# Substitutions in a minibinder against a bacterial RNase III domain-containing protein

The target is a bacterial RNase III domain-containing protein, possibly a single domain of it.

Target sequence: MAEQELAWTGDAVLGLFARQHVLARLGRIDTPAFLELTSNGFLSCMGRPTRIEAEIGLVYNREGLAAAFSYIEARLLPTWRTQQSRRARQRSAR

Starting binder sequence: MSEREEREVEAALRVLAQHALQRPGEPSAPLVEEGLRTLAIFFGADLSVLRRRAAEIYDRLRA

Predicted complex (target, then binder):
């Protein structure tokens, strides 16, 4: 069950990244922003959620925490930013 | 803190402890400290308590 174990690790790494990112970006705790970045719905935009998390866990195990954070920044954040912009425009258009 | 929140904190502390074990030295310490501060803020937890818990996990992983 190597994928599930890696995904468990990757989920913890992603959760830590997401909380740190939200605090840095917004200057406050924002639970909805955190939940969105870590959600299966969001991860599904890029592939199977368990596989995405397992890939994060693998980078973490092989290259360490900083590399895993860089991986998340490169792979997940661009899509997350796009979705935040779309939601802002949709709220304004109403 | 709920039992689910405790499990999330424990998992994050394990990530930080494992990182410190695999990468001893000064470059890894700032990442561990930043992570502990993040957890303290998000979960309303005492930073010194979290640091102690991470050290205990570190010792268990090393054994």
């Amino acid at each position: 069950m190597a994928e599930q174990e890696l995904a468990w690790t990757g989920d913890a790494v992603l959760g830590l990244f997401a909380r740190q990112h939200v605090l840095a970006r917004l200057g406050r705790i924002d639970t909805p922003a955190f939940l969105e970045l870590t959600s299966n719905g969001f991860l599904s935009c890029m592939g199977r959620p368990t596989r995405i998390e397992a890939e994060i866990g693998l980078v973490y195990n092989r290259e360490g925490l900083a590399a895993a954070f860089s991986y998340i920044e490169a792979r997940l954040l661009p899509t997350w930013r796009t979705q935040q912009s779309r939601r802002a425009r949709q709220r304004s258009a109403r | 803190m709920s039992e689910r929140e405790e499990r999330e904190v424990e998992a994050a502390l394990r990530v930080l402890a494992q990182h410190a074990l695999q990468r001893p030295g000064e470059p890894s310490a700032p990442l561990v400290e930043e992570g502990l501060r993040t957890l303290a803020i998000f979960f309303g937890a005492d930073l010194s308590v979290l640091r102690r818990r991470a050290a205990e996990i570190y010792d268990r992983l090393r054994a």

Every structure and every effect on binding described here comes from computation, not from experiment.

## 1. A11V

If A11V goes ahead, the incumbent, here the starting design, is predicted to remain the better binder. In binder helix 1, A11 only grazes target A12. Valine rests against target W8 and A12, but binder Q18 loses its hydrogen bond to target N61. The branched side chain may nudge the helix out of position, so alanine stays.

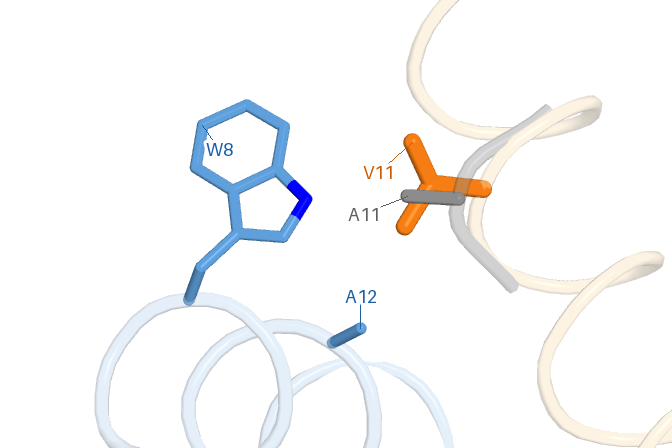
A11V beside target W8 and A12, with the old side chain gray, the new one orange and target residues blue. Here and below, any dashes link polar atoms that lie close in one sampled model; the text goes by what most predictions agree on, which may be fewer bonds.

## 2. L39W

For L39W, predicted binding to the target is far lower. L39, in binder helix 2, makes a hydrophobic contact with target L16. With tryptophan the complex cannot be modelled reliably, which suggests that the indole is too bulky for this space. Leucine is retained.

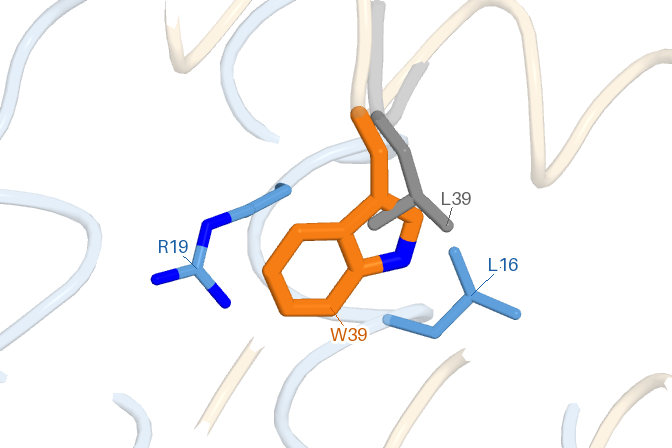
L39W with target L16 and R19.

## 3. R23L

In the R23L variant, the modelled interaction with the target is preserved. Binder R23, in a loop, lies against target E63 and hydrogen-bonds to its backbone. Leucine cannot make that side-chain bond and finds no persistent partner, so the arginine's contacts seem dispensable in this design. With no gain, the incumbent stands.

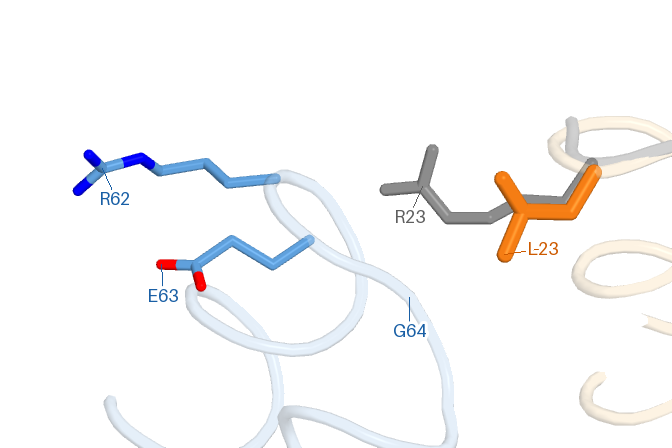
R23L with target R62, E63 and G64.

## 4. V15Y

The predicted binding verdict on V15Y is much worse. V15, in binder helix 1, nestles against target A12, V13 and Y60, and shares a hydrogen bond involving backbone with Y60. The tyrosine variant has no dependable docked structure. A site that suits compact valine probably has no room for a phenol ring, and the substitution is dropped.

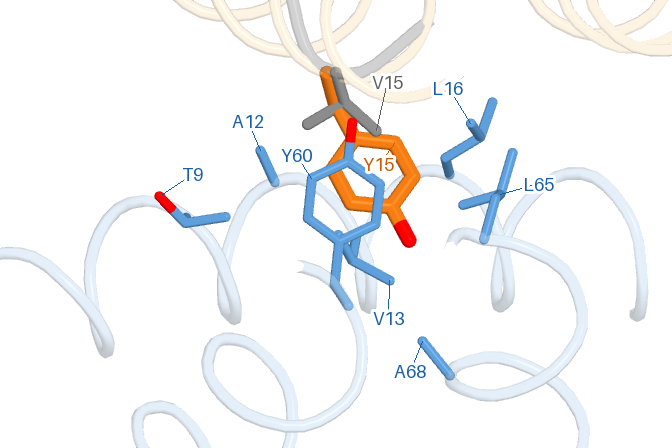
V15Y, overlaid on the incumbent's pose, with target T9, A12, V13, L16, Y60, L65 and A68.

## 5. Q22R

As far as predicted binding goes, Q22R is neutral. Q22, in binder helix 1, only skims target Y60 and N61. The longer arginine hydrogen-bonds to the Y60 backbone and lies along N61, while binder Q18 gives up both its Y60 contact and its hydrogen bond to N61. One residue seems to take over the other's job without net benefit, so Q22 stays.

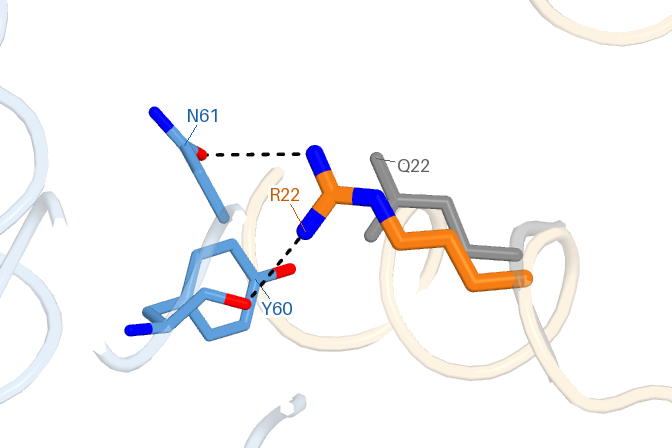
Q22R with target Y60 and N61.

## 6. T38Q

Following T38Q, the complex shows impaired binding in the prediction. T38, in binder helix 2, sits against target R19, Q20 and L23. Glutamine keeps R19 and Q20, leaves L23, and reaches target L16, hydrogen-bonding to its backbone. Binder A12 and V15 also come to touch target L16, while binder R23 loses its bond to the target E63 backbone. The new contacts may reflect a less favorable seating forced by the longer side chain. Threonine is kept.

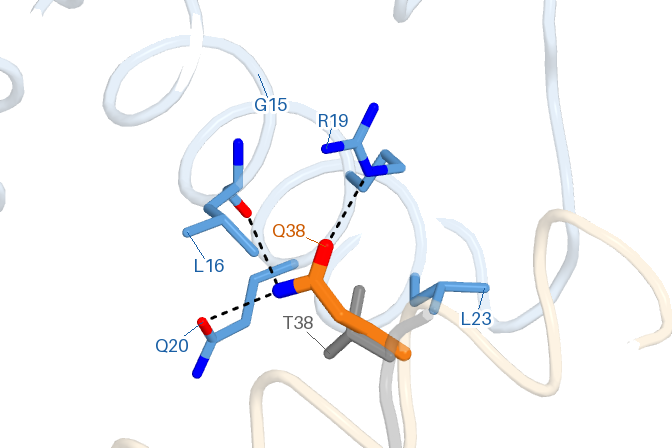
T38Q with target G15, L16, R19, Q20 and L23.

## 7. I41L

With I41L, the incumbent is expected to be matched as a binder. I41, in binder helix 2, leans on target L23 and I29, both of which leucine meets only lightly. Loosening this hydrophobic contact apparently costs little, but it brings no gain either, and isoleucine remains.

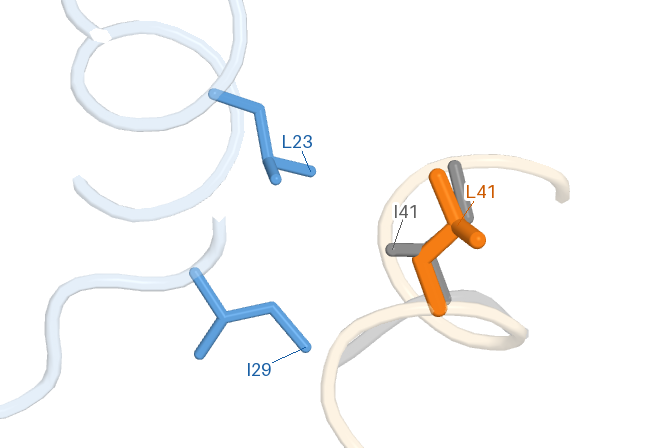
I41L with target L23 and I29.

## 8. L16Q

For L16Q, computed binding to the target is far lower. Binder L16, in helix 1, meets the target's own L16, and with glutamine no trustworthy complex emerges. Placing an amide in a nonpolar setting is probably costly, whether for the interface or for the binder's fold. The substitution is discarded.

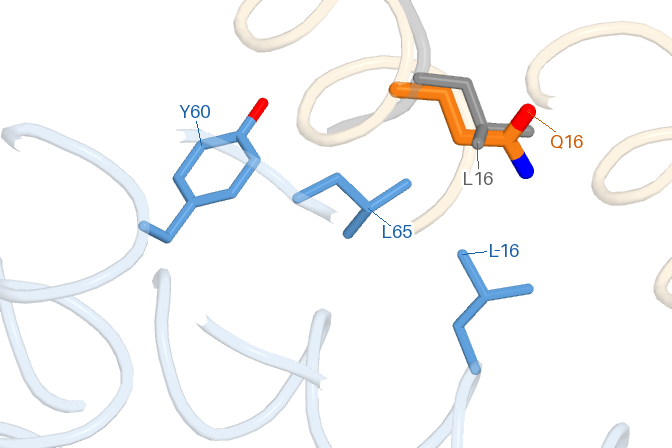
Binder L16Q, overlaid on the incumbent's pose, with target L16, Y60 and L65.

## 9. T38I

In the T38I variant, the predicted interaction with the target is weakened. Isoleucine keeps threonine's contacts with target R19, Q20 and L23. Binder A12 and V15 again move onto target L16, and binder E34 loses touch with target Q20. Polar glutamine and nonpolar isoleucine are both larger than threonine and cause a similar shift, which points to size as the shared problem. T38 stays.

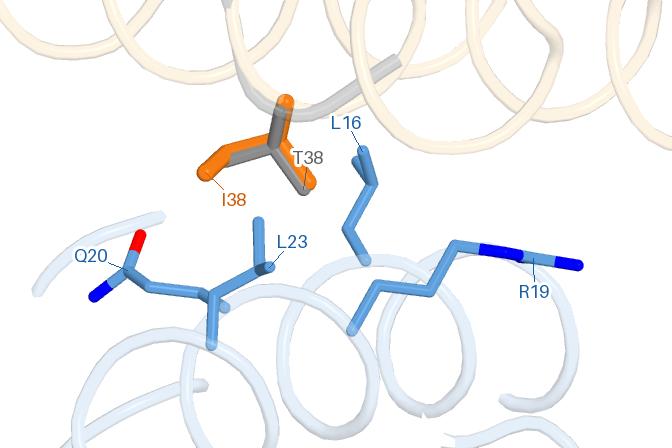
T38I with target L16, R19, Q20 and L23.

## 10. F42W

The predicted verdict on F42W is improved binding. F42, in binder helix 2, lies among target R19, L23, I29 and F34. Tryptophan keeps these partners and extends to target V22 and D30, although binder I41 loses contact with target I29. The broader ring plausibly covers this largely hydrophobic patch more fully. The variant becomes the incumbent.

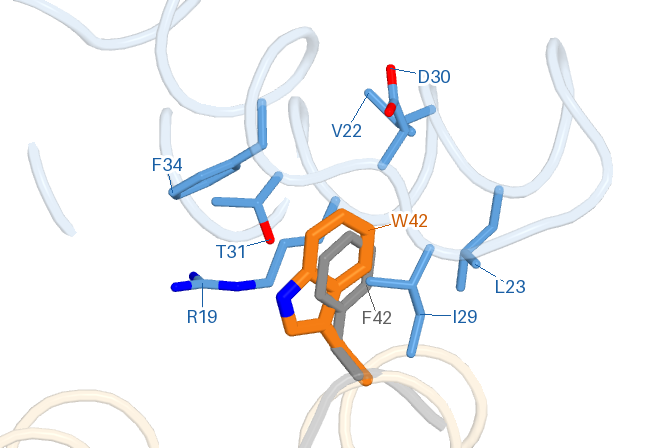
F42W with target R19, V22, L23, I29, D30, T31 and F34.

## 11. L31F

As far as modelled binding goes, L31F is detrimental. In the incumbent, L31 of binder helix 2 touches target L65, A66 and F69, and phenylalanine touches the same residues. The contacts do not explain the decline, though a rigid ring may fit less comfortably than leucine. L31 is retained.

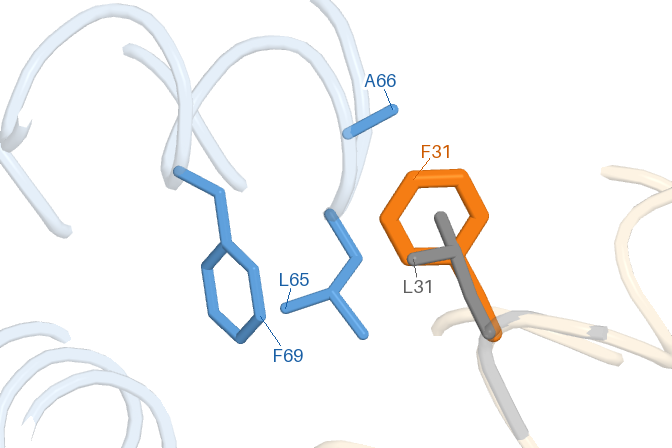
L31F with target L65, A66 and F69.

## 12. L16I

Following L16I, the complex shows essentially unchanged binding in the prediction. Isoleucine in the binder meets target L16 just as leucine does. Set beside L16Q, this suggests that the position needs hydrophobic character more than an exact shape. The incumbent keeps its leucine.

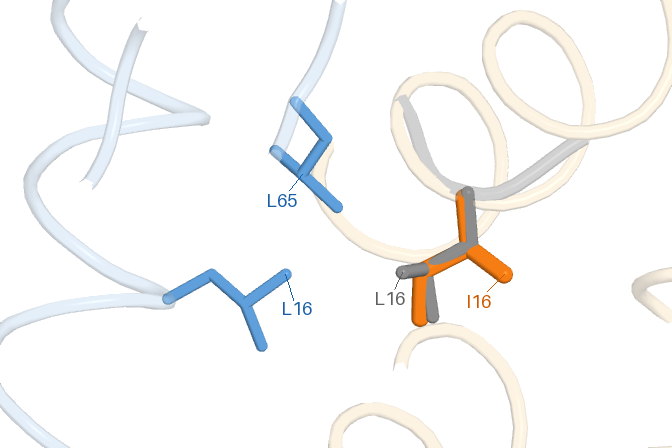
Binder L16I with target L16 and L65.

## 13. A12I

If A12I goes ahead, the incumbent is predicted to be outperformed. Binder A12, in helix 1, has no lasting contact with the target, whereas isoleucine reaches target A12 and L16. The surroundings rearrange: binder T38 trades target L23 for target L16 and gains a hydrogen bond to target Q20, binder V15 leaves target A12, and binder L16 leaves target L16. Isoleucine appears to fill a hydrophobic gap that alanine leaves open. It joins W42 in the new incumbent.

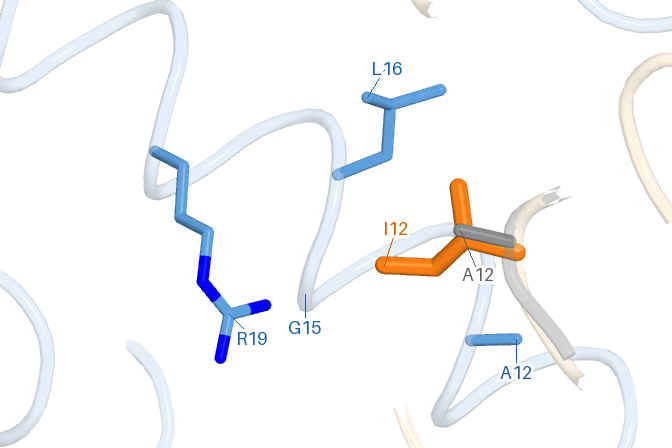
Binder A12I with target A12, G15, L16 and R19.

## 14. I12E

For I12E, expected binding to the target is far lower. Binder I12 sits against nonpolar target A12 and L16, and the glutamate variant cannot be placed on the target with any certainty. Burying a carboxylate there would cost it its water with little in return, a likely reason for the result. Isoleucine stays.

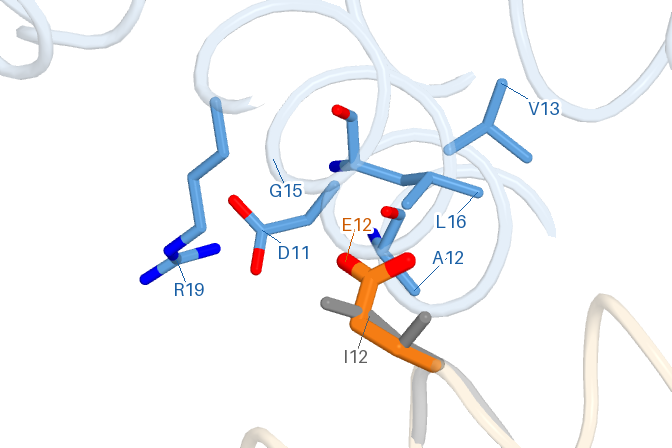
I12E, overlaid on the incumbent's pose, with target D11, A12, V13, G15, L16 and R19.

## 15. I12L

In the I12L variant, the computed interaction with the target is greatly weakened. Leucine still touches target A12 and L16, but much of the rearrangement seen with isoleucine reverses. Binder V15 returns to target A12 and binder L16 to target L16, while binder T38 loses target L16 and its hydrogen bond to target Q20. These shifts do not obviously account for so large a drop. Hydrophobicity alone is evidently not enough, and isoleucine's branching close to the backbone may be what fits. I12 is kept.

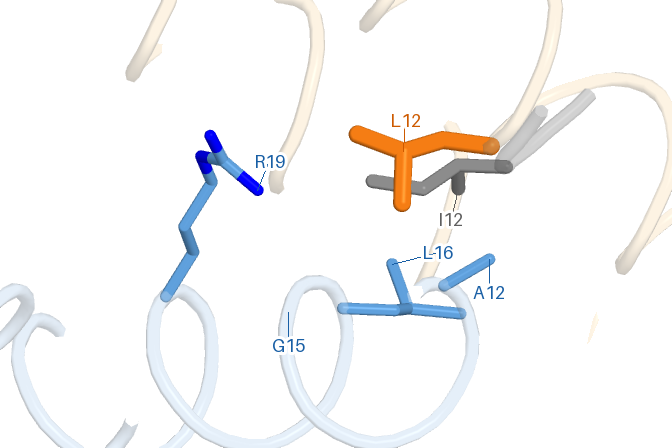
I12L with target A12, G15, L16 and R19.

## 16. W42S

The predicted verdict on W42S is steady binding. Binder W42 spans target R19, V22, L23, I29, D30 and F34, while serine merely brushes R19, L23 and I29. Binder T38 also loses its hydrogen bond to target Q20. The contacts do not explain why so much can go at so little cost. Tryptophan beats phenylalanine in the earlier design, yet with I12 present a large ring here does not appear essential. The incumbent keeps W42.

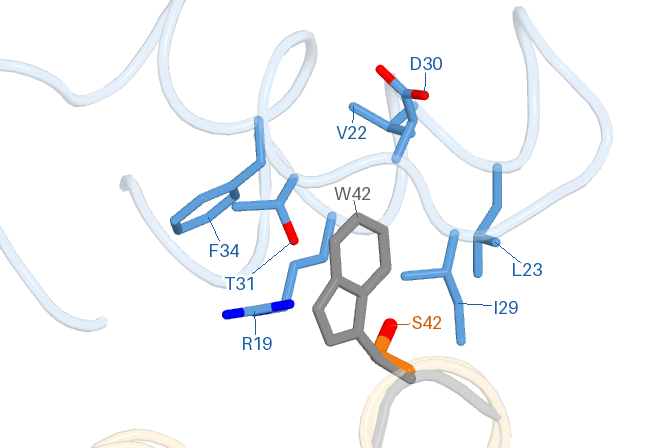
W42S with target R19, V22, L23, I29, D30, T31 and F34.

## 17. P30R

As far as predicted binding goes, P30R is beneficial. Neither proline nor arginine at this position in binder helix 2 holds a contact with the target. Elsewhere, binder H19 gains target G64, and binder R23 hydrogen-bonds to the target R62 backbone and settles against target E63, while binder E34 no longer rests against target Q20. The effect is presumably indirect: replacing proline frees the backbone and may let the neighboring loop sit better. The substitution is carried forward.

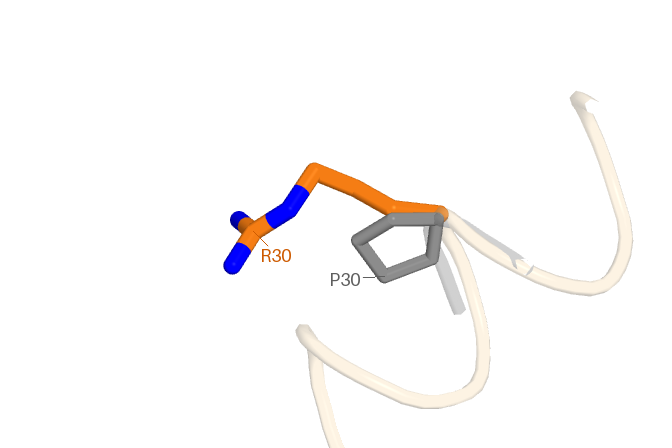
P30R, with no target residue near enough to be drawn.

## The final design

The best design overall combines A12I, P30R and F42W. It is predicted to bind far better than the starting design, and its interface is modelled with confidence.

Final binder sequence: MSEREEREVEAILRVLAQHALQRPGEPSARLVEEGLRTLAIWFGADLSVLRRRAAEIYDRLRA

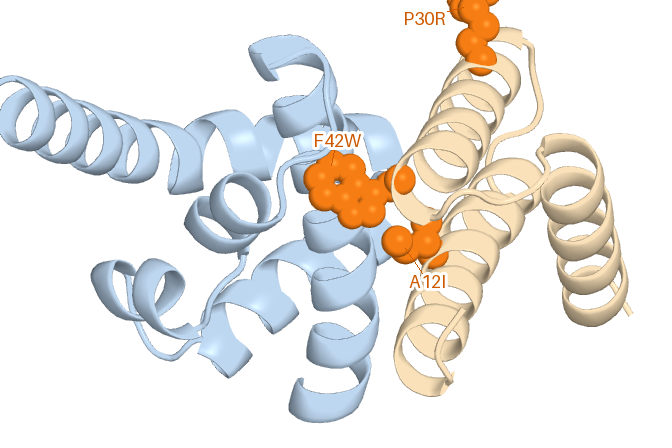
The whole final complex, with the target pale blue, the binder pale orange and the side chains that differ from the start as orange spheres.

## What this target wants from a binder

The predictions favor closely fitted nonpolar side chains around target A12, V13, L16 and Y60. Binder position 12 does best with isoleucine: alanine is poorer, and leucine and glutamate are far poorer. Position 15 favors compact valine over tyrosine, and position 11 alanine over valine. Position 16 takes leucine or isoleucine but not glutamine.

On binder helix 2, added bulk is usually disfavored. Small T38 suits the surface at target R19 and Q20 better than glutamine or isoleucine, and leucine is preferred to the aromatics tried at positions 31 and 39. The patch around target L23, I29 and F34 is more forgiving. Tryptophan at binder position 42 improves on phenylalanine, though serine later matches it, and position 41 accepts leucine or isoleucine. Position 30 favors arginine over proline without touching the target.

Polar contacts complete the modelled interface. Binder E8 forms a salt bridge with target R19, which binder F43 also touches. Binder Q18 hydrogen-bonds to target N61, H19 to target Y60 and L65, and R23 to the backbone of target R62 and E63. E8, Q18, H19 and F43 are never substituted, so their importance is untested, while the changes tried at binder positions 22 and 23 make little difference.

Above all, the predictions favor avoiding large rings at binder positions 15 and 39 and polar or charged groups at 12 and 16, and choosing side chains for their fit, since extra contacts alone often bring no improvement.